# Side-chain substitutions in a minibinder against a cyanobacterial nucleic acid-binding protein

The starting design is a 68-residue minibinder that lays two helices against its target, a nucleic acid-binding protein from Cyanophyceae. All structures here are computed models, and the binding outcomes are predicted from them rather than measured.

Target sequence: MSIVSNTSPISNLVAIQNLKLLQQLYDKIIIPPAVFRELTNAGNQEPASIAVRTLDWIEVKAISDQSLILTLQANLDRGEAEAIALAVEIGAKRLIIDERRGRNEAIQLGLSVTGVLGILLAAKQRKLIPFVKPLLDELRAKSFWVHDTLYSEVIRLAKE

Starting design: SPRAEFRSLLRGFQIRVRRFYERFIKSGDPLSEEQQTDMDDDTILLAEQTDDLIDDLEDVLRDEGLLQ

Backbone model:
Amino acid sequence: MSIVSNTSPISNLVAIQNLKLLQQLYDKIIIPPAVFRELTNAGNQEPASIAVRTLDWIEVKAISDQSLILTLQANLDRGEAEAIALAVEIGAKRLIIDERRGRNEAIQLGLSVTGVLGILLAAKQRKLIPFVKPLLDELRAKSFWVHDTLYSEVIRLAKE
Amino acid sequence: SPRAEFRSLLRGFQIRVRRFYERFIKSGDPLSEEQQTDMDDDTILLAEQTDDLIDDLEDVLRDEGLLQ
């Protein structure tokens, strides 16, 4: 089944040089046009821009239902609104999204959501990475906000 | 409004808790590897939503003059 992603999970995984985890876990991900534009607007030489322009396992897919996007934009930015609307339209198995309001809207619409922390745990469980902690520490160093109690819970679940 | 944001987040949290119970607990069956991965991910997201609820409650209290 289809997996849709918002901008920040891709940017975060690129920043820790582990974007390939998405292919390894899901085979293919789908992003809406607004997410593609956000990633490519960072500059043609930026790694996330190169990735979404060149990787064949990242598909850009347009959304037919513009009215849902407009409704969601009352509280969400365009990238989030398009990612949620796309996930609803194609019946995505999962939406990868870290932003608080976007997560909450997706949940209320019946979507299953996953964040970057869940991706790291899944990768550890499938032995794609040997340890979560170094990657989590690297994310925190690059301004991914994780409260100390959440940090400890992630490490506990990773059995580290 | 702060109250509206708190109620919306609380609604989402309740939905997620109910789905968590239905998916992972209700049957009592052993979990597959994929289900265990999903449960760990949902546990993290529930913890994040709890922190968000606390922040939103503080916003309500500040808006009503009960907290700085």
């Amino acid at each position: 089944m289809s997996i849709v992603s918002n901008t920040s999970p891709i940017s975060n995984l690129v920043a820790i040089q582990n974007l390939k985890l998405l292919q390894q876990l899901y085979d293919k991900i789908i992003i809406p046009p607004a997410v593609f534009r956000e990633l490519t607007n960072a500059g043609n030489q930026e790694p996330a821009s190169i990735a979404v322009r060149t990787l064949d396992w990242i598909e850009v897919k347009a959304i037919s239902d513009q009215s849902l996007i407009l409704t969601l934009q009352a509280n969400l930015d365009r990238g989030e609104a398009e990612a949620i609307a796309l996930a609803v339209e194609i019946g995505a198995k999962r939406l990868i999204i870290d932003e608080r309001r976007g997560r909450n809207e997706a949940i209320q619409l019946g979507l299953s959501v996953t964040g970057v922390l869940g991706i790291l745990l899944a990768a550890k469980q499938r032995k794609l990475i040997p340890f979560v902690k170094p990657l989590l520490d690297e994310l925190r160093a690059k301004s991914f906000w994780v409260h100390d109690t959440l940090y400890s819970e992630v490490i506990r679940l990773a059995k580290e | 409004s702060p109250r509206a944001e708190f109620r919306s987040l609380l609604r989402g949290f309740q939905i997620r808790v109910r789905r968590f119970y239905e998916r992972f607990i209700k049957s009592g069956d052993p979990l597959s590897e994929e289900q265990q991965t999903d449960m760990d991910d949902d546990t993290i997201l529930l913890a994040e939503q709890t922190d968000d609820l606390i922040d939103d409650l503080e916003d309500v209290l500040r808006d009503e003059g009960l907290l700085q």

Binder helix 1 follows the target helix bearing R101, N104, I107 and Q108. Binder helix 2 sets I44 into a hydrophobic patch on the target, and its acidic residues pair with target K93, R94, R100 and R103. Each design makes one substitution in the parent, meaning the best design so far.

1. I44→Y changes the helix 2 residue nestled among target L117, L121, V154 and L157. When you put it into the binder, predicted affinity holds. Tyrosine loses target L157 but hydrogen-bonds to target R103 and the backbone of G115 and G118, perhaps an even trade. The parent stays.

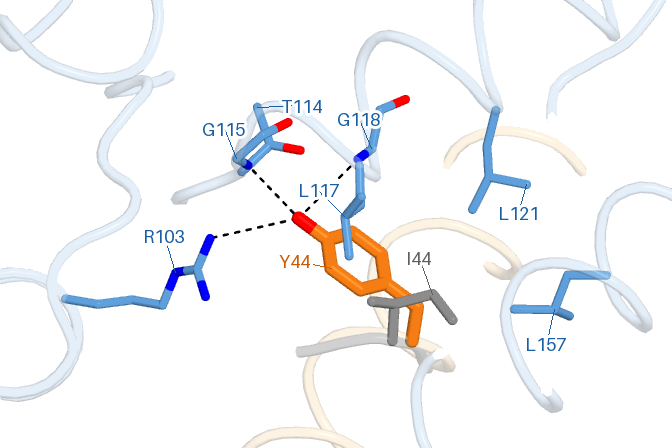
I44→Y near target R103, L117 and L121, with the old side chain gray, the new one orange and target residues blue. The close-ups each come from a single predicted structure, whose polar contacts are dashed; the text goes by what most predictions agree on, which may be fewer bonds.

2. D41→V replaces a helix 2 aspartate that hydrogen-bonds to target T114. This binder is predicted to outbind the parent by a wide margin. Valine rests against target G118, while the salt bridges to target K93 and R94 disappear. Glycine leaves exposed helix surface, which probably suits a compact nonpolar group better than a charge that must shed water. This design becomes the parent.

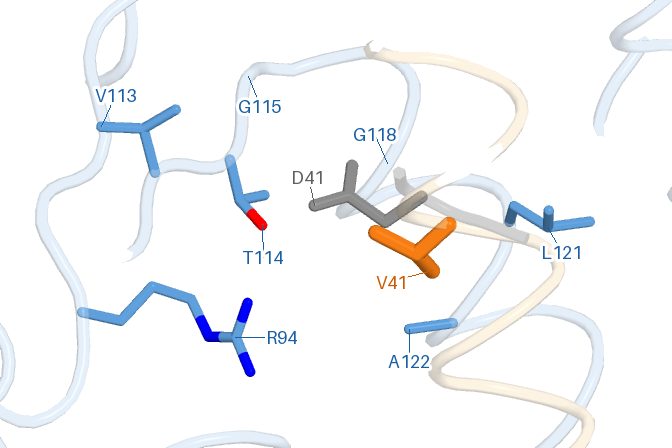
D41→V beside target T114, G118 and A122.

3. T50→I alters a helix 2 position with no lasting target contact. The substitution leaves predicted binding about as it is. Isoleucine finds no partner either, which likely explains the indifference, and the parent is retained.

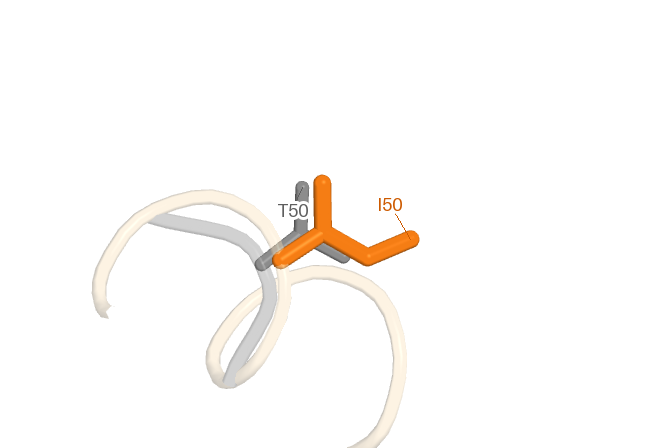
T50→I, with no target residue near enough to draw.

4. D40→M removes a helix 2 aspartate that hydrogen-bonds to target Q125 and touches target L157. Against the parent, binding is predicted to be essentially unchanged. Methionine lies against target L121, Q125 and L157, but binder T37 loses its hydrogen bond and binder T43 its packing. These changes may cancel, and D40 stays.

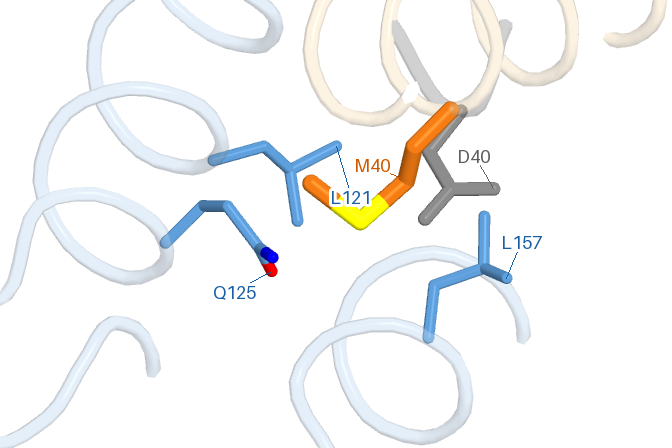
D40→M with target L121, Q125 and L157.

5. D56→W replaces a helix 2 aspartate salt-bridged to target R100. When it is modeled, the complex is about as stable as before. Tryptophan only grazes target R100, but binder E5 and L9 now engage that arginine, and binder D55 hydrogen-bonds to target H147. Gains and costs apparently balance, so the parent stands.

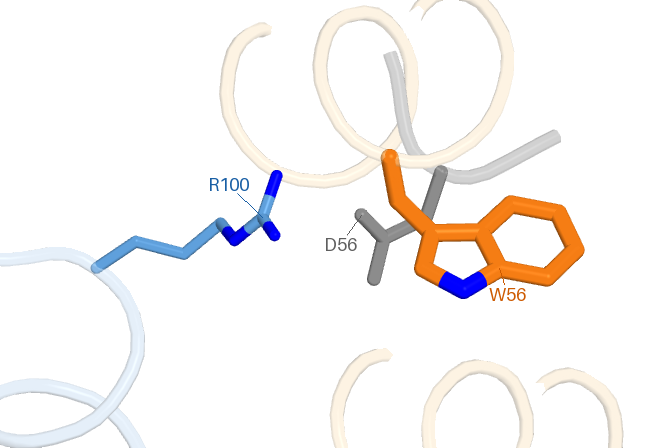
D56→W next to target R100.

6. D40→W returns to the aspartate that meets target Q125 and L157. Next to the parent, this variant is predicted to bind worse, and it is set aside. The ring reaches target L121, Q125, L157 and A158, while binder T37, T43 and L45 lose contacts. Since flexible methionine is tolerated, rigid bulk is the likely problem.

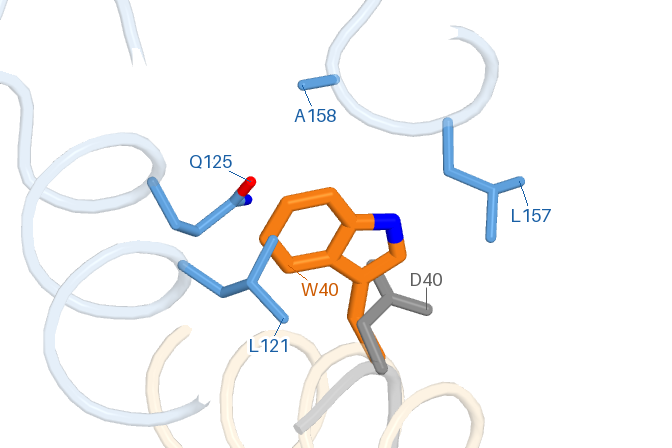
D40→W among target L121, Q125, L157 and A158.

7. R11→E reverses the charge of a helix 1 residue that hydrogen-bonds to target Q108 in the parent. With this substitution, predicted affinity falls. Glutamate holds no steady contact, and binder S8 loses hydrogen bonds to target N104 and Q108. The arginine may help seat this stretch of helix, and it is kept.

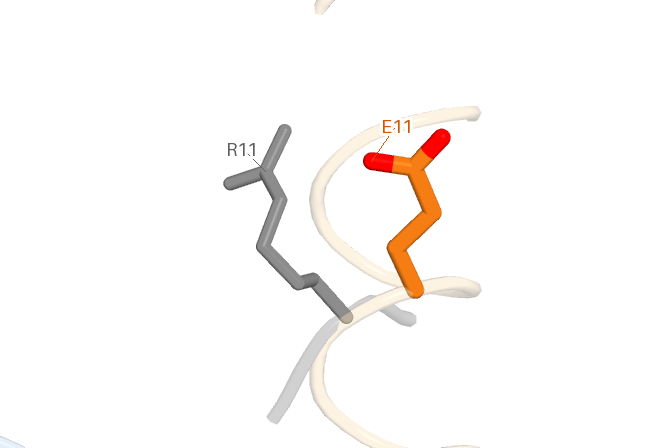
R11→E, with the old binder laid onto the new pose and no target residue close enough to draw.

8. S8→T adds a methyl group to a helix 1 serine whose side chain and backbone hydrogen-bond to target N104 and Q108. This binder is predicted to underperform the parent by far. Threonine merely brushes target Q108. It still has a hydroxyl, so its branched shape probably prevents the close approach those bonds need. Serine stays.

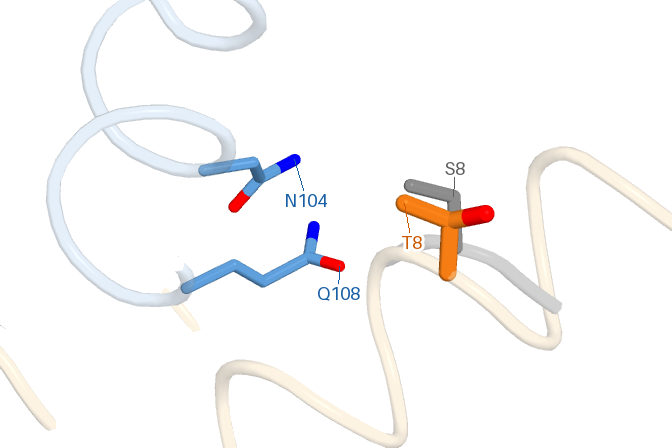
S8→T beside target N104 and Q108.

9. S8→R puts a long, charged side chain in place of the same serine bonded to target N104 and Q108. It greatly weakens predicted binding and is not kept. Arginine hardly reaches target Q108, and binder L9 and I15 lose their packing. Together with threonine, this suggests a site with little room for anything beyond serine.

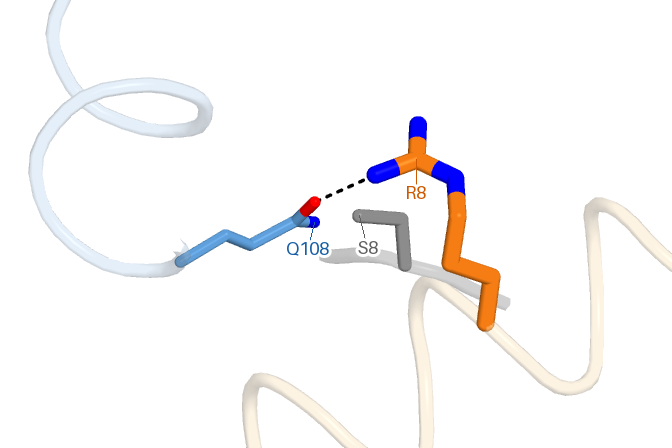
S8→R near target Q108, with the old binder laid onto the new pose.

10. L45→P replaces a helix 2 leucine lying against target R103 and V113. It is predicted to make a poorer binder than the parent. Proline keeps no stable contact, and binder I44 lets go of target L157. Proline is shorter and cannot donate a helical backbone hydrogen bond, and either could matter. Leucine remains.

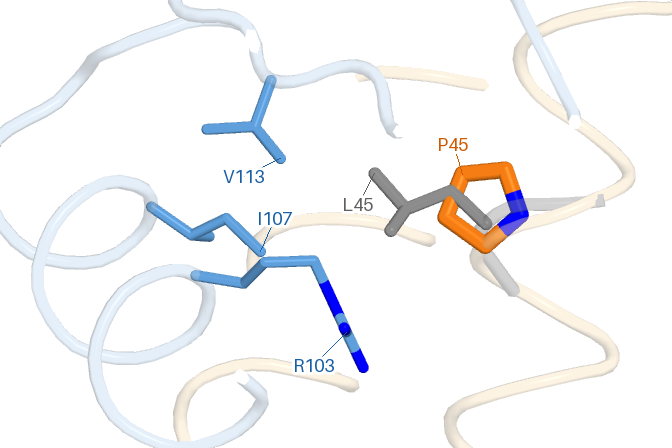
L45→P with target R103, I107 and V113.

11. V41→S exchanges the valine over target G118 for a small polar residue. In the model, the complex is destabilized. Serine hydrogen-bonds to target T114 and the salt bridges to target K93 and R94 return, much as with aspartate. Nonpolar contact here seems worth more than those polar bonds, and valine stays.

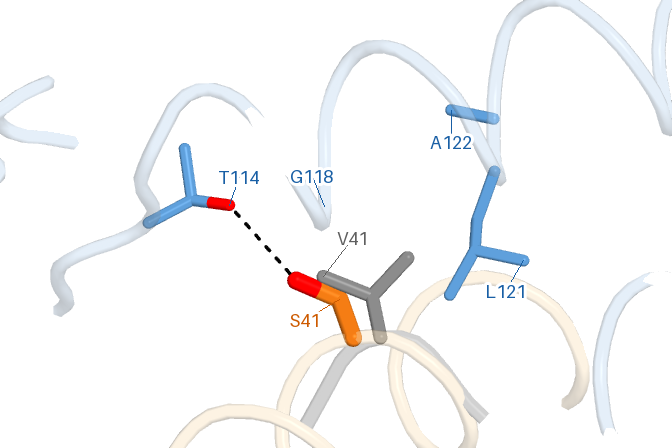
V41→S near target T114, G118 and A122.

12. V41→H gives the same position over target G118 a polar ring. This variant is predicted to bind far worse than the parent and is dropped. Histidine touches target R94, T114 and G118 and hydrogen-bonds to the glycine's backbone, but binder T37 loses target A122 and Q125. The larger side chain may prop the helix away from the surface.

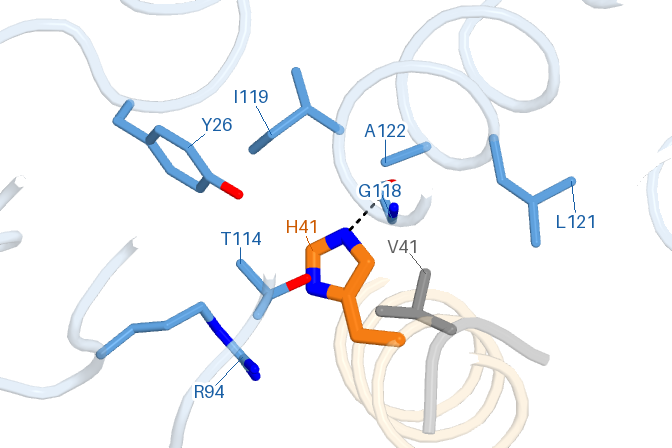
V41→H among target R94, T114, G118 and A122.

13. I15→T shortens a helix 1 residue that leans on target I107 and Q108. When you make this substitution, expected affinity falls. Threonine has no persistent contact, probably because it is too short and polar to cover the target's isoleucine. The parent is unchanged.

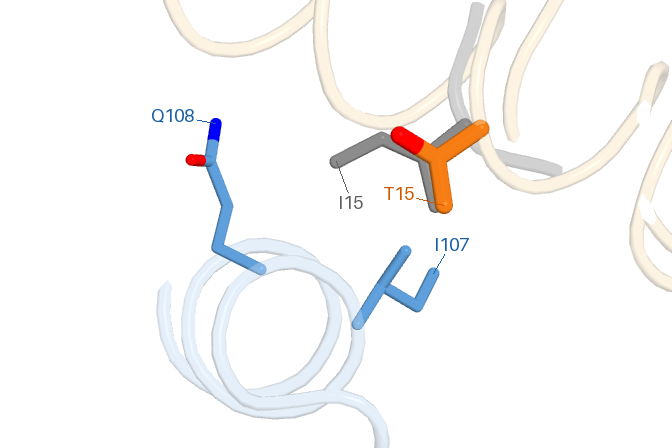
I15→T beside target I107 and Q108.

14. D56→A trims the aspartate salt-bridged to target R100. This binder is predicted to outbind the parent greatly, and it becomes the new parent. Alanine scarcely meets target R100, while binder E5 and L9 engage it and binder D55 bonds to target H147. Tryptophan brings the same contacts without the benefit, so contacts alone do not explain the result. Alanine's small size and strong helix preference may contribute.

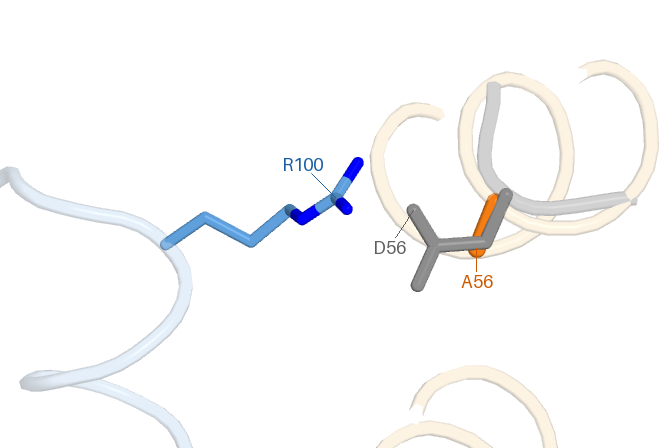
D56→A next to target R100.

15. D51→Q lengthens and neutralizes a helix 2 residue touching target H147. Against the parent, it is predicted to make little difference. Glutamine adds a hydrogen bond to that histidine, but may simply be exchanging one with water. It is not carried forward.

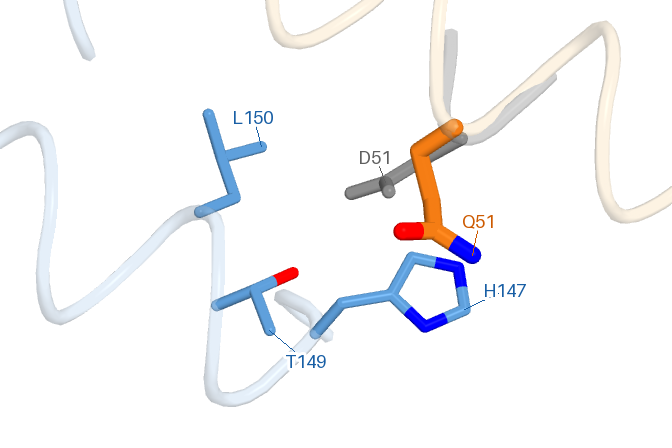
D51→Q with target H147, T149 and L150.

16. D52→S replaces a helix 2 aspartate that touches target R100 and forms a salt bridge with target R103. The modeled complex is destabilized. Serine keeps the contact with target R100 but loses the bridge. Binder E48 pairs with target R103 instead, apparently without making up the loss, so D52 stays.

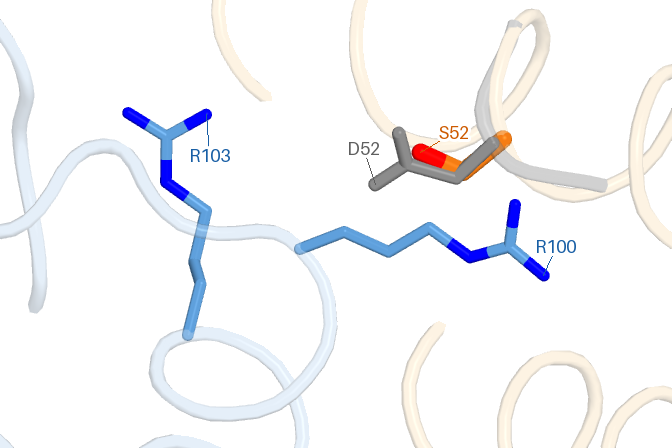
D52→S near target R100 and R103.

17. E48→P changes a helix 2 glutamate that lies against target R103 and L150, near the like-charged target D98. Next to the parent, this variant is predicted to bind far worse. Proline retains only target L150, and binder L9, D40 and D51 also lose contacts. Such scattered losses suggest a distorted helix, outweighing any relief from repulsion. Glutamate is kept.

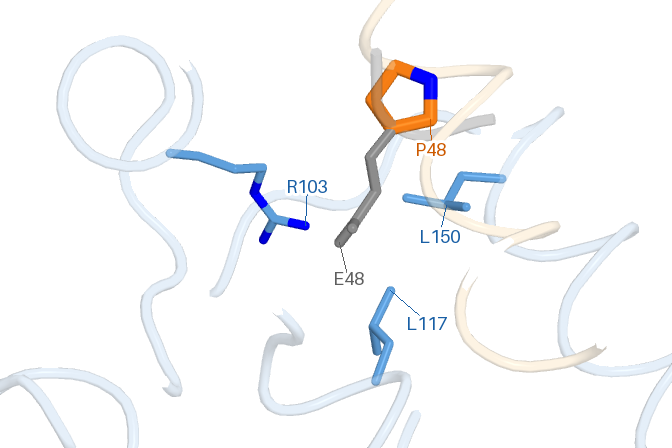
E48→P with target R103, L117 and L150.

18. A56→V enlarges the alanine that just skims target R100. With valine in the binder, predicted affinity holds. Valine makes fuller contact with that arginine, while binder I44 loses target L121. Either small nonpolar residue seems to suit this position, and alanine remains.

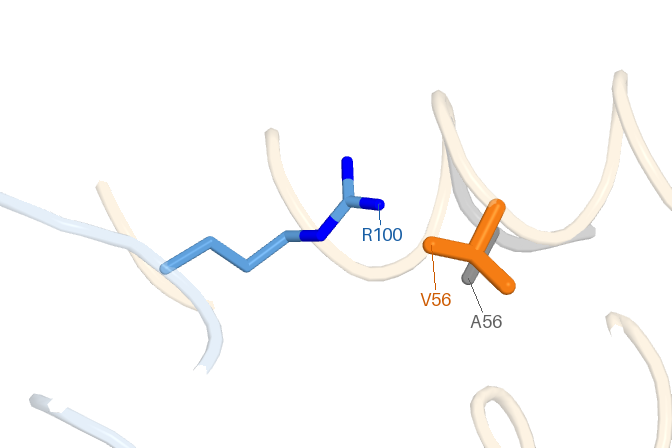
A56→V next to target R100.

19. R16→S shortens a helix 1 arginine resting on target I107. This binder is predicted to outbind the parent and takes its place. Serine makes only glancing contact with target I107, but binder L45 now reaches it, and binder D42 forms a salt bridge with target R94. Removing bulk may let helix 2 settle, although binder R23 now sits near the like-charged target R94.

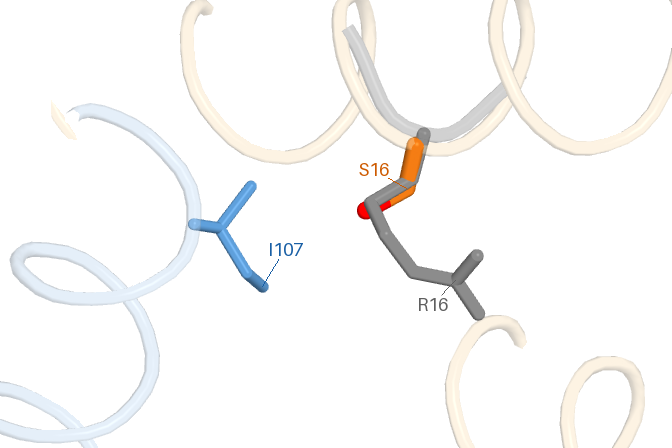
R16→S beside target I107.

The best design overall is design 19, which carries D41→V, D56→A and R16→S. It is predicted to bind far better than the start, and its interface is modeled with confidence.

Final design: SPRAEFRSLLRGFQISVRRFYERFIKSGDPLSEEQQTDMDVDTILLAEQTDDLIDALEDVLRDEGLLQ

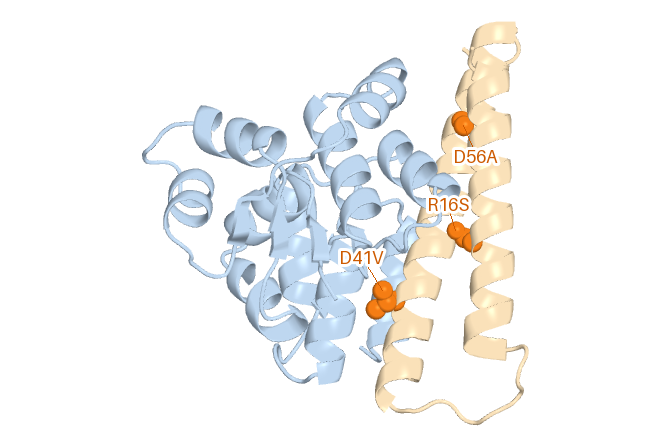
The whole final complex, with the target pale blue, the binder pale orange and the side chains that differ from the start as orange spheres.

Against this target, the predictions favor a nonpolar center on binder helix 2. Compact V41 covers target G118, I44 fills the patch around target L117 and L121 (tyrosine also serves), and L45 meets target I107 and V113. Further along, they favor an acid at binder position 52 to pair with target R103, but a small nonpolar residue at 56. On binder helix 1, they favor serine at 8 for target N104 and Q108, arginine over glutamate at 11, hydrophobic isoleucine at 15, and serine over arginine at 16.

The predictions disfavor proline at binder positions 45 and 48, larger side chains at 8, polar or charged residues at 41, and tryptophan at 40. An added hydrogen bond or salt bridge does not reliably improve predicted binding, so judge each side chain by its fit and by the contacts its neighbors keep.